# An antibody Fv against a DoxX family protein

The target is a DoxX family protein from Mucilaginibacter.

Target sequence: MTKTKLIIYWLATTLVAVGMFGSGMAQIMHAKEMIDLVVPLGYPEYLLYIIGTWKVLGAITIVVPRFPLVKEWAYAGLFFVMTGAFASHLLSGDHSLKGLAGPFFQTVFIILSWYCRPANRRLVPVNQ

Starting Fv, numbered sequentially along each chain: VH: QVQLVQSGAEVKKPGSSVKVSCKASGGGDYGYYISWVRQAPGQGLEWMGSIQMILGIPNYAQKFQGRVTITADESTSTAYMELSSLRSEDTAVYYCARVILARFDHWGQGTLVTVSS VL: DIQMTQSPSSVSASVGDRVTITCRASQGIYDHLNWYQQKPGKAPKLLIYAADNLESGVPSRFSGSGSGTDFTLTISSLQPEDFATYYCQQYRYGPTFGQGTKVEIK

All structures and binding effects described here come from computation rather than measurement.

## The heavy and light loops around the target

Trial 1 combines heavy Tyr33Phe/Ile54Tyr with light Asp31Phe/Arg92Lys, and is predicted to weaken binding relative to the template, the best design so far and at present the starting one. In the template, light Asp31 and Arg92 form salt bridges with target Lys32 and Glu45, while heavy Tyr33 and Ile54 rest against target Ser92 and Leu91. Phenylalanine cannot keep a salt bridge, but the variant has no reliable placement, so the cause stays open.

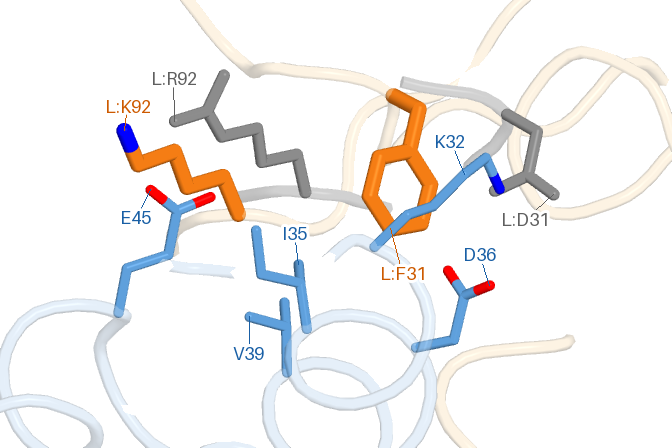
Light Asp31Phe/Arg92Lys with target Lys32, Asp36 and Glu45; old side chains are gray, new ones orange and target residues blue. Throughout, dashed lines are the polar contacts of just the one model drawn; some don't hold up in repeat predictions, and the text doesn't count them.

In trial 2, the heavy Tyr30Leu/Gly31Thr/Tyr32Ser/Val99Tyr variant probably binds about as well as the template. Heavy position 30 loses its backbone hydrogen bond to target His95. Heavy Thr31 keeps the backbone bond to target Gly93, drops the one to Ser92, and bonds to His95 and the Leu90 backbone. Heavy positions 32 and 99 remain peripheral, and heavy Ala102 settles against target Pro40. Gains and losses may cancel.

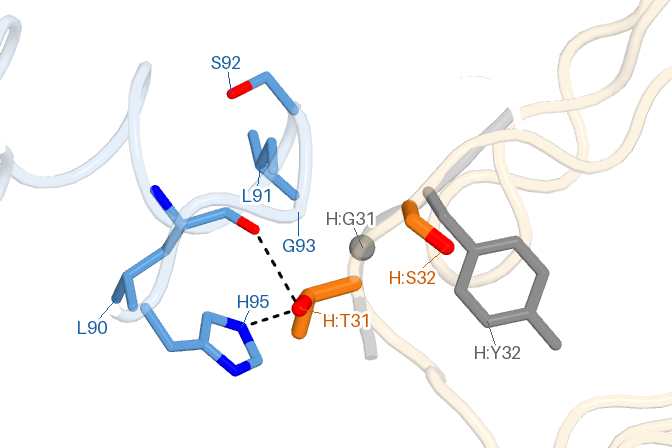
Heavy Gly31Thr/Tyr32Ser with target Leu90, Ser92, Gly93 and His95.

Heavy Tyr33Arg, in trial 3, is likely neutral for binding. The tyrosine lies against target Ser92, whereas the arginine finds no lasting partner, and heavy Ala102 again meets target Pro40. The ring's contact appears dispensable, or at least easily offset.

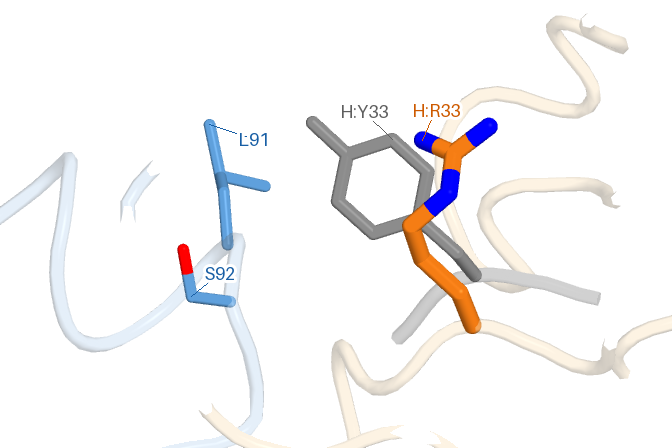
Heavy Tyr33Arg with target Leu91 and Ser92.

Trial 4, heavy Gly31Ile/Tyr32Pro with light Asp31Lys/Tyr91Val, is predicted to weaken binding greatly. The complex cannot be modelled with confidence. Lysine at light position 31 would face target Lys32 with a like charge, and proline could distort the heavy loop that bonds to target Ser92 and Gly93. Neither possibility is tested alone.

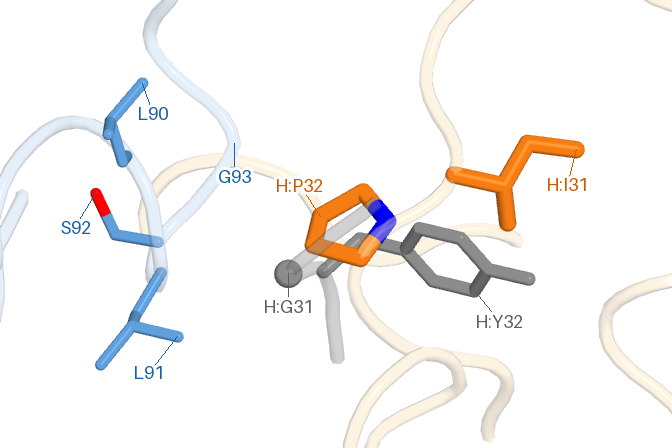
Heavy Gly31Ile/Tyr32Pro with target Leu90, Leu91, Ser92 and Gly93.

The trial 5 variant, heavy Tyr32Lys/Tyr33Lys/Ile100Tyr with light Tyr91Ser, is probably a weaker binder than the template. The original heavy residues lie along target Leu91, Ser92 and Gly93, and light Tyr91 grazes target Val39 and Pro40. Adjacent lysines may suit that uncharged stretch poorly, although the variant's position is too uncertain to show this.

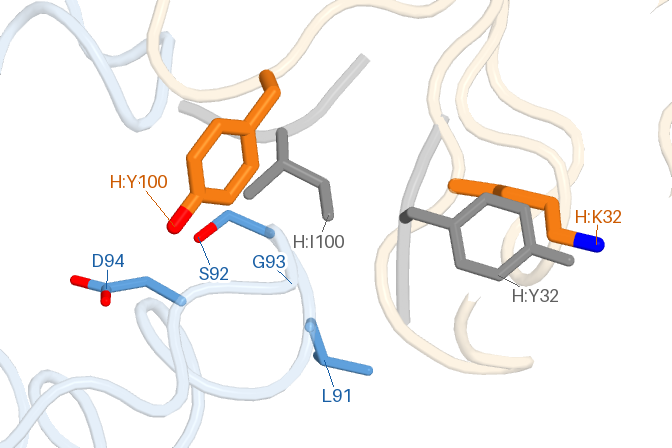
Heavy Tyr32Lys/Ile100Tyr with target Leu91, Ser92, Gly93 and Asp94.

In trial 6, heavy Ile54Leu/Ala102His with light Asp31Pro/Tyr91Asp is likely to be highly detrimental to binding. Again no trustworthy arrangement emerges. Proline removes the charge that pairs with target Lys32, while histidine and aspartate bring polar groups near the nonpolar target Pro40. Every replacement of light Asp31 so far accompanies a predicted loss, but always alongside other changes.

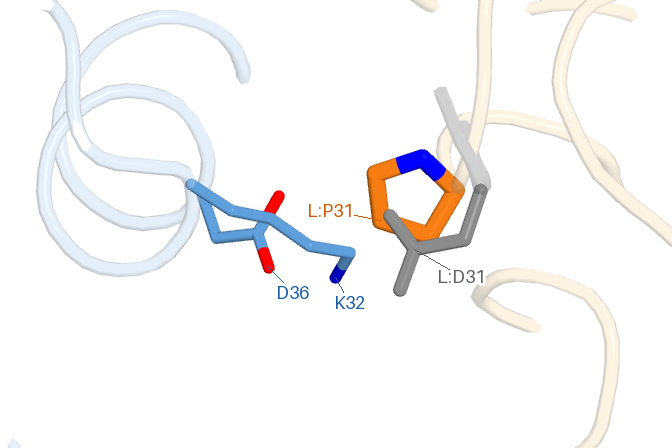
Light Asp31Pro, laid onto the earlier design's pose, with target Lys32 and Asp36.

## Light position 32 and the helical face at target Ile35 and Val39

Trial 7 makes the single replacement light His32Phe, which is predicted to strengthen binding greatly. Histidine sits against target Ile35 and Val39 and hydrogen bonds to target Asp36. Phenylalanine gives up that bond and lies against all of these residues. The likely lesson is that covering this hydrophobic face is worth more than an exposed hydrogen bond, for which water competes. The variant becomes the template.

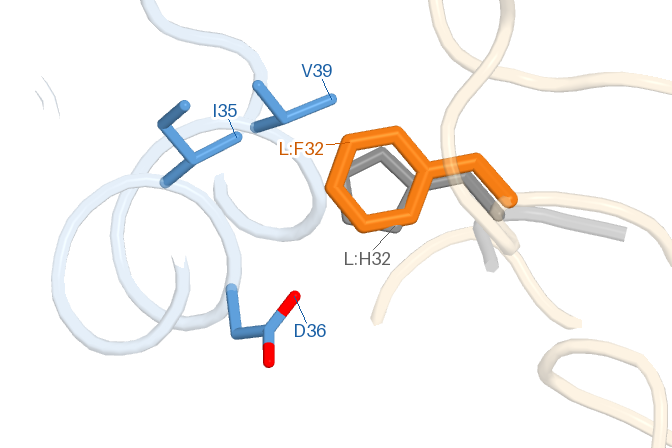
Light His32Phe with target Ile35, Asp36 and Val39.

The trial 8 variant, heavy Gly31Leu/Leu101Pro with light Phe32Leu/Tyr93Gly, is probably a stronger binder than that template. Heavy Leu101 touches target Pro40 and Asp94, and proline extends the contact to Ser92 and Gly93. Heavy Leu31 reaches target Leu90 and keeps the backbone bond to Gly93, though not to Ser92. Light Leu32 still covers target Ile35 and Val39, and light position 93 stays clear of the target.

Elsewhere, light Tyr30 gains a hydrogen bond to target Glu45, heavy Tyr33 rests on target Ser92, and heavy Ile54 leaves target Leu91. This trial cannot apportion the credit, and all four replacements pass into the template.

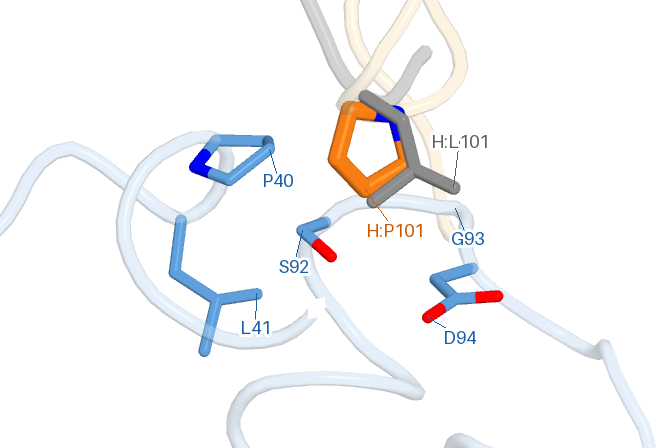
Heavy Leu101Pro with target Pro40, Ser92, Gly93 and Asp94.

## The light chain near target Glu45 and the heavy loops alongside

Trial 9, heavy Tyr32Lys with light Tyr30Val/Leu32Met/Arg92Asn, is likely very detrimental to binding. In the template, light Tyr30 lies against target His30 and Ile35 and shares target Glu45 with light Arg92. Valine cannot hydrogen bond through its side chain, and asparagine has no charge. Losing both partners of Glu45 is a plausible cause, though the variant yields no dependable model.

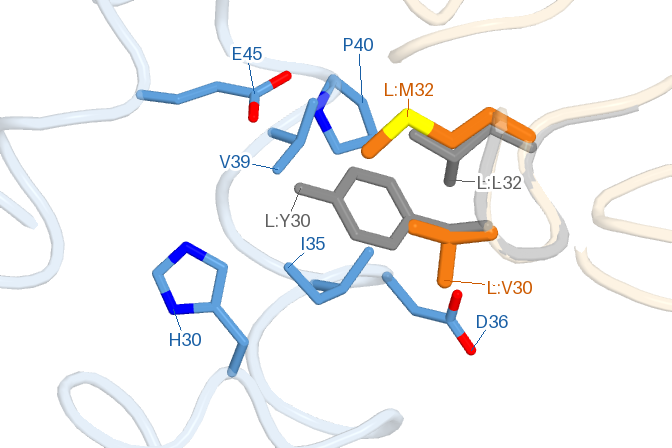
Light Tyr30Val/Leu32Met, laid onto the earlier design's pose, with target His30, Ile35, Val39 and Glu45.

In trial 10, heavy Leu31Gly/Tyr33Pro with light Leu32His/Gly93Tyr is predicted to weaken binding. Heavy Gly31 only skims target Leu90 and Gly93, while heavy Pro33 keeps the contact with target Ser92. Light His32 regains its bond to target Asp36 and reaches Pro40, and light Tyr93 remains unengaged. Heavy Tyr32 and Gln52 also add contacts, so more contact need not mean a better prediction. The result agrees with histidine suiting this face less well, without isolating it.

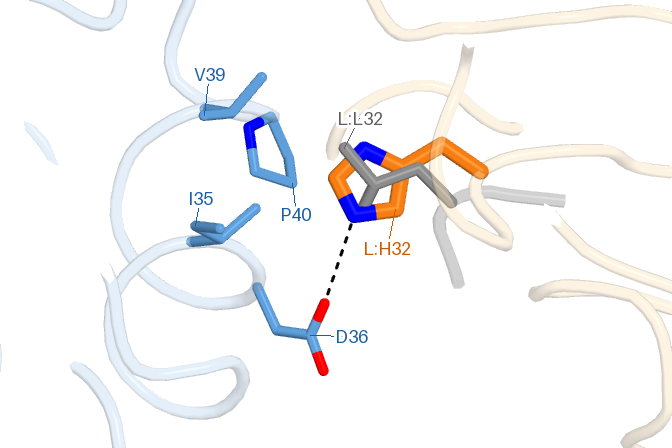
Light Leu32His with target Ile35, Asp36, Val39 and Pro40.

The trial 11 variant, heavy Tyr32Gly/Ala102Thr with light Tyr30Leu/Leu32Met, is probably a much weaker binder than the template. Light Leu30 loses the tyrosine's hydrogen bond to target Glu45 and its close fit against His30 and Ile35. Light Met32 shifts from target Ile35 toward Pro40, which heavy Thr102 also meets. Heavy Gly32 stays marginal, and heavy Leu31 loses its backbone bond to target Gly93. Uncovering target Ile35 may be part of the cost.

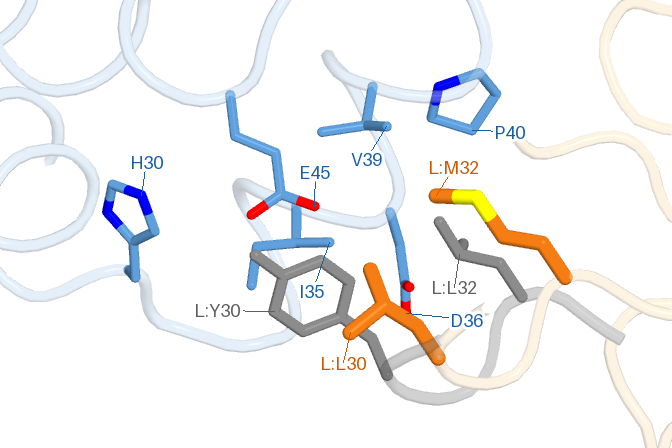
Light Tyr30Leu/Leu32Met with target Ile35, Val39, Pro40 and Glu45.

Light Arg92Ile, alone in trial 12, is likely to harm binding severely. Arginine lies along target Glu45 and forms a salt bridge with it, whereas isoleucine holds no stable contact. New packing of light Tyr30 against target Glu45, and of light Leu32 against target Pro40, does not compensate. This site apparently needs a long, positively charged side chain. Whether lysine could serve is unresolved, since it appears only among the combined changes of trial 1.

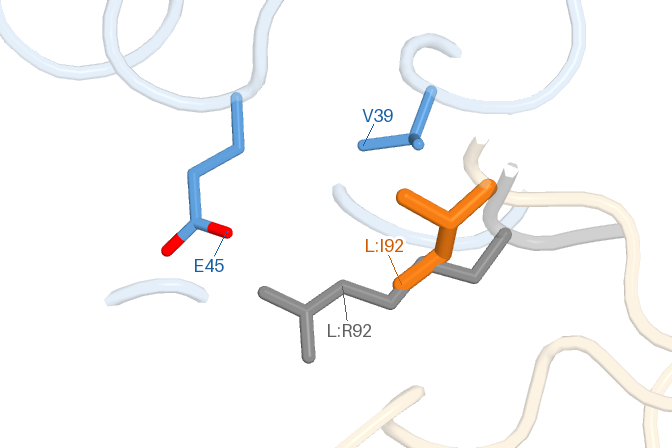
Light Arg92Ile with target Val39 and Glu45.

## The heavy chain against target residues 90 to 95 and Pro40

Trial 13, heavy Leu31Gly/Tyr33Phe/Pro101Leu with light Leu32His, is predicted to weaken binding sharply. Heavy Leu101 keeps target Pro40 and Asp94 but lets go of Ser92 and Gly93. Heavy Gly31 loses target Leu90, heavy Phe33 loosens from target Ser92, and light His32 again bonds to target Asp36. Added contacts from heavy Tyr30, heavy Ile54 and light Tyr30 do not make up the difference. Several starting residues return together, so none can be blamed alone.

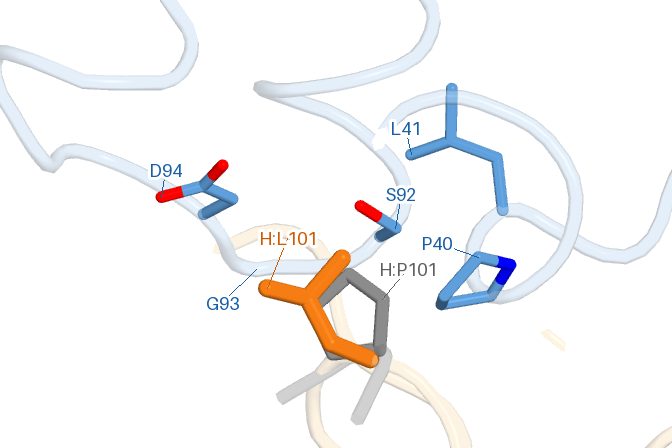
Heavy Pro101Leu with target Pro40, Ser92, Gly93 and Asp94.

In trial 14, the heavy Leu31Gly variant is probably as good a binder as the template. The side-chain contact with target Leu90 disappears, the backbone bond to Gly93 survives, and light Tyr30 draws against target Glu45. The leucine seems to add little, which suggests that the outcomes of trials 8, 10 and 13 arise mainly from their other replacements. The template keeps Leu31.

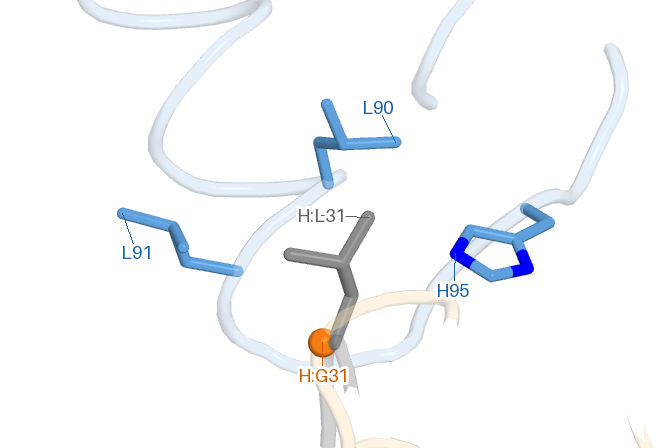
Heavy Leu31Gly with target Leu90, Leu91 and His95.

Heavy Tyr32Thr, in trial 15, is likely neutral for binding. Both side chains merely brush the target around Leu91, Ser92 and Gly93. Neighbouring heavy Leu31 loses its backbone bond to target Gly93 with no evident penalty, so even that bond appears expendable. The template is unchanged.

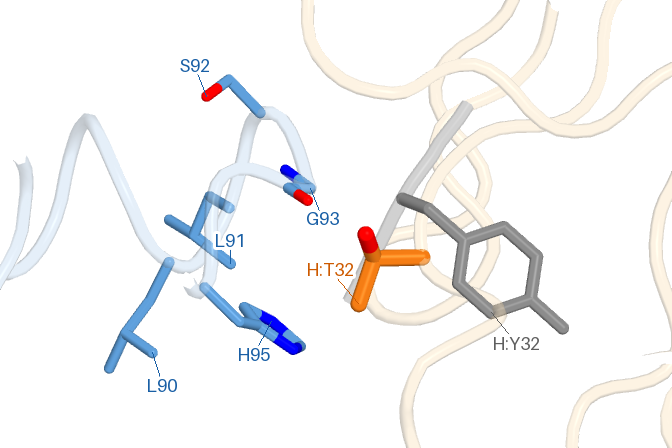
Heavy Tyr32Thr with target Leu91, Ser92, Gly93 and His95.

Trial 16 introduces heavy Ala102Gly, which is predicted to strengthen binding. Alanine and glycine both make only glancing contact with target Pro40, so the contacts do not explain the gain. Glycine may let the loop adopt a more comfortable backbone shape beside heavy Pro101. The larger histidine and threonine appear here only in unfavorable combinations, which is consistent with limited room. Heavy Gly102 joins the template.

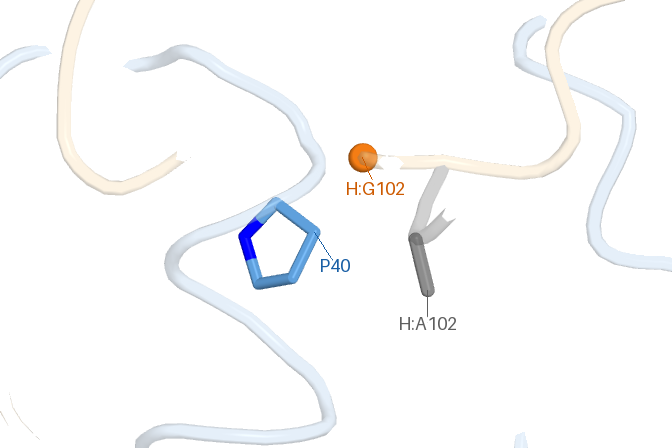
Heavy Ala102Gly with target Pro40.

In trial 17, the heavy Pro101Ile variant is probably a weaker binder than the template. Proline nestles among target Pro40, Ser92, Gly93 and Asp94. Isoleucine retains only Asp94, although heavy Ile100 moves against target Gly93. Since leucine also covers less of this site, the compact ring and restrained backbone of proline seem to matter more than hydrophobic bulk.

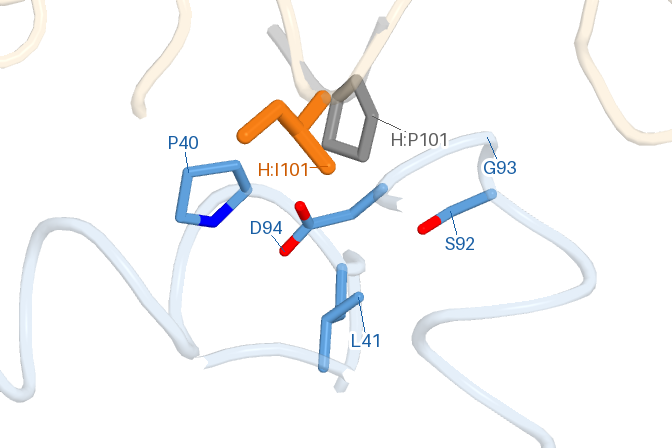
Heavy Pro101Ile with target Pro40, Ser92, Gly93 and Asp94.

## The interface as a whole

The best design is the trial 16 variant, which is predicted to bind far more strongly than the start and has a confidently modelled interface. It carries heavy Gly31Leu/Leu101Pro/Ala102Gly and light His32Leu/Tyr93Gly.

Final sequence: VH: QVQLVQSGAEVKKPGSSVKVSCKASGGGDYLYYISWVRQAPGQGLEWMGSIQMILGIPNYAQKFQGRVTITADESTSTAYMELSSLRSEDTAVYYCARVIPGRFDHWGQGTLVTVSS VL: DIQMTQSPSSVSASVGDRVTITCRASQGIYDLLNWYQQKPGKAPKLLIYAADNLESGVPSRFSGSGSGTDFTLTISSLQPEDFATYYCQQYRGGPTFGQGTKVEIK

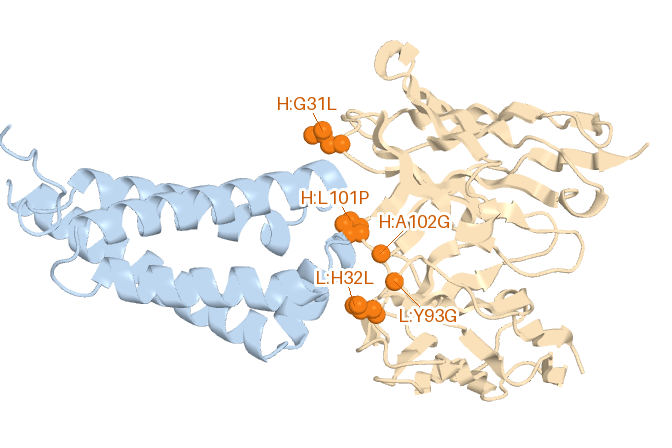
The final complex, with the target pale blue, the binder pale orange and side chains that differ from the start as orange spheres.

On the target's helical face, the predictions favor a hydrophobic side chain at light position 32, phenylalanine or leucine, over target Ile35 and Val39. They favor light Arg92 opposite target Glu45. Light Tyr30, which bonds to Glu45 and covers target His30 and Ile35, and light Asp31, which pairs with target Lys32 despite nearby Asp36, also look worth keeping, though neither is tested alone.

Between target Pro40 and residues 92 to 94, the predictions favor heavy Pro101 followed by Gly102. Light Tyr91 adds contact with target Pro40, and heavy Gln52 and Leu55 hold target Leu91. Heavy positions 31 to 33 each tolerate a very different residue, although none of those single replacements brings a predicted gain.

The predictions argue against a nonpolar replacement for light Arg92, a branched side chain in place of heavy Pro101, and trading hydrophobic cover at light position 32 for histidine's hydrogen bond to target Asp36.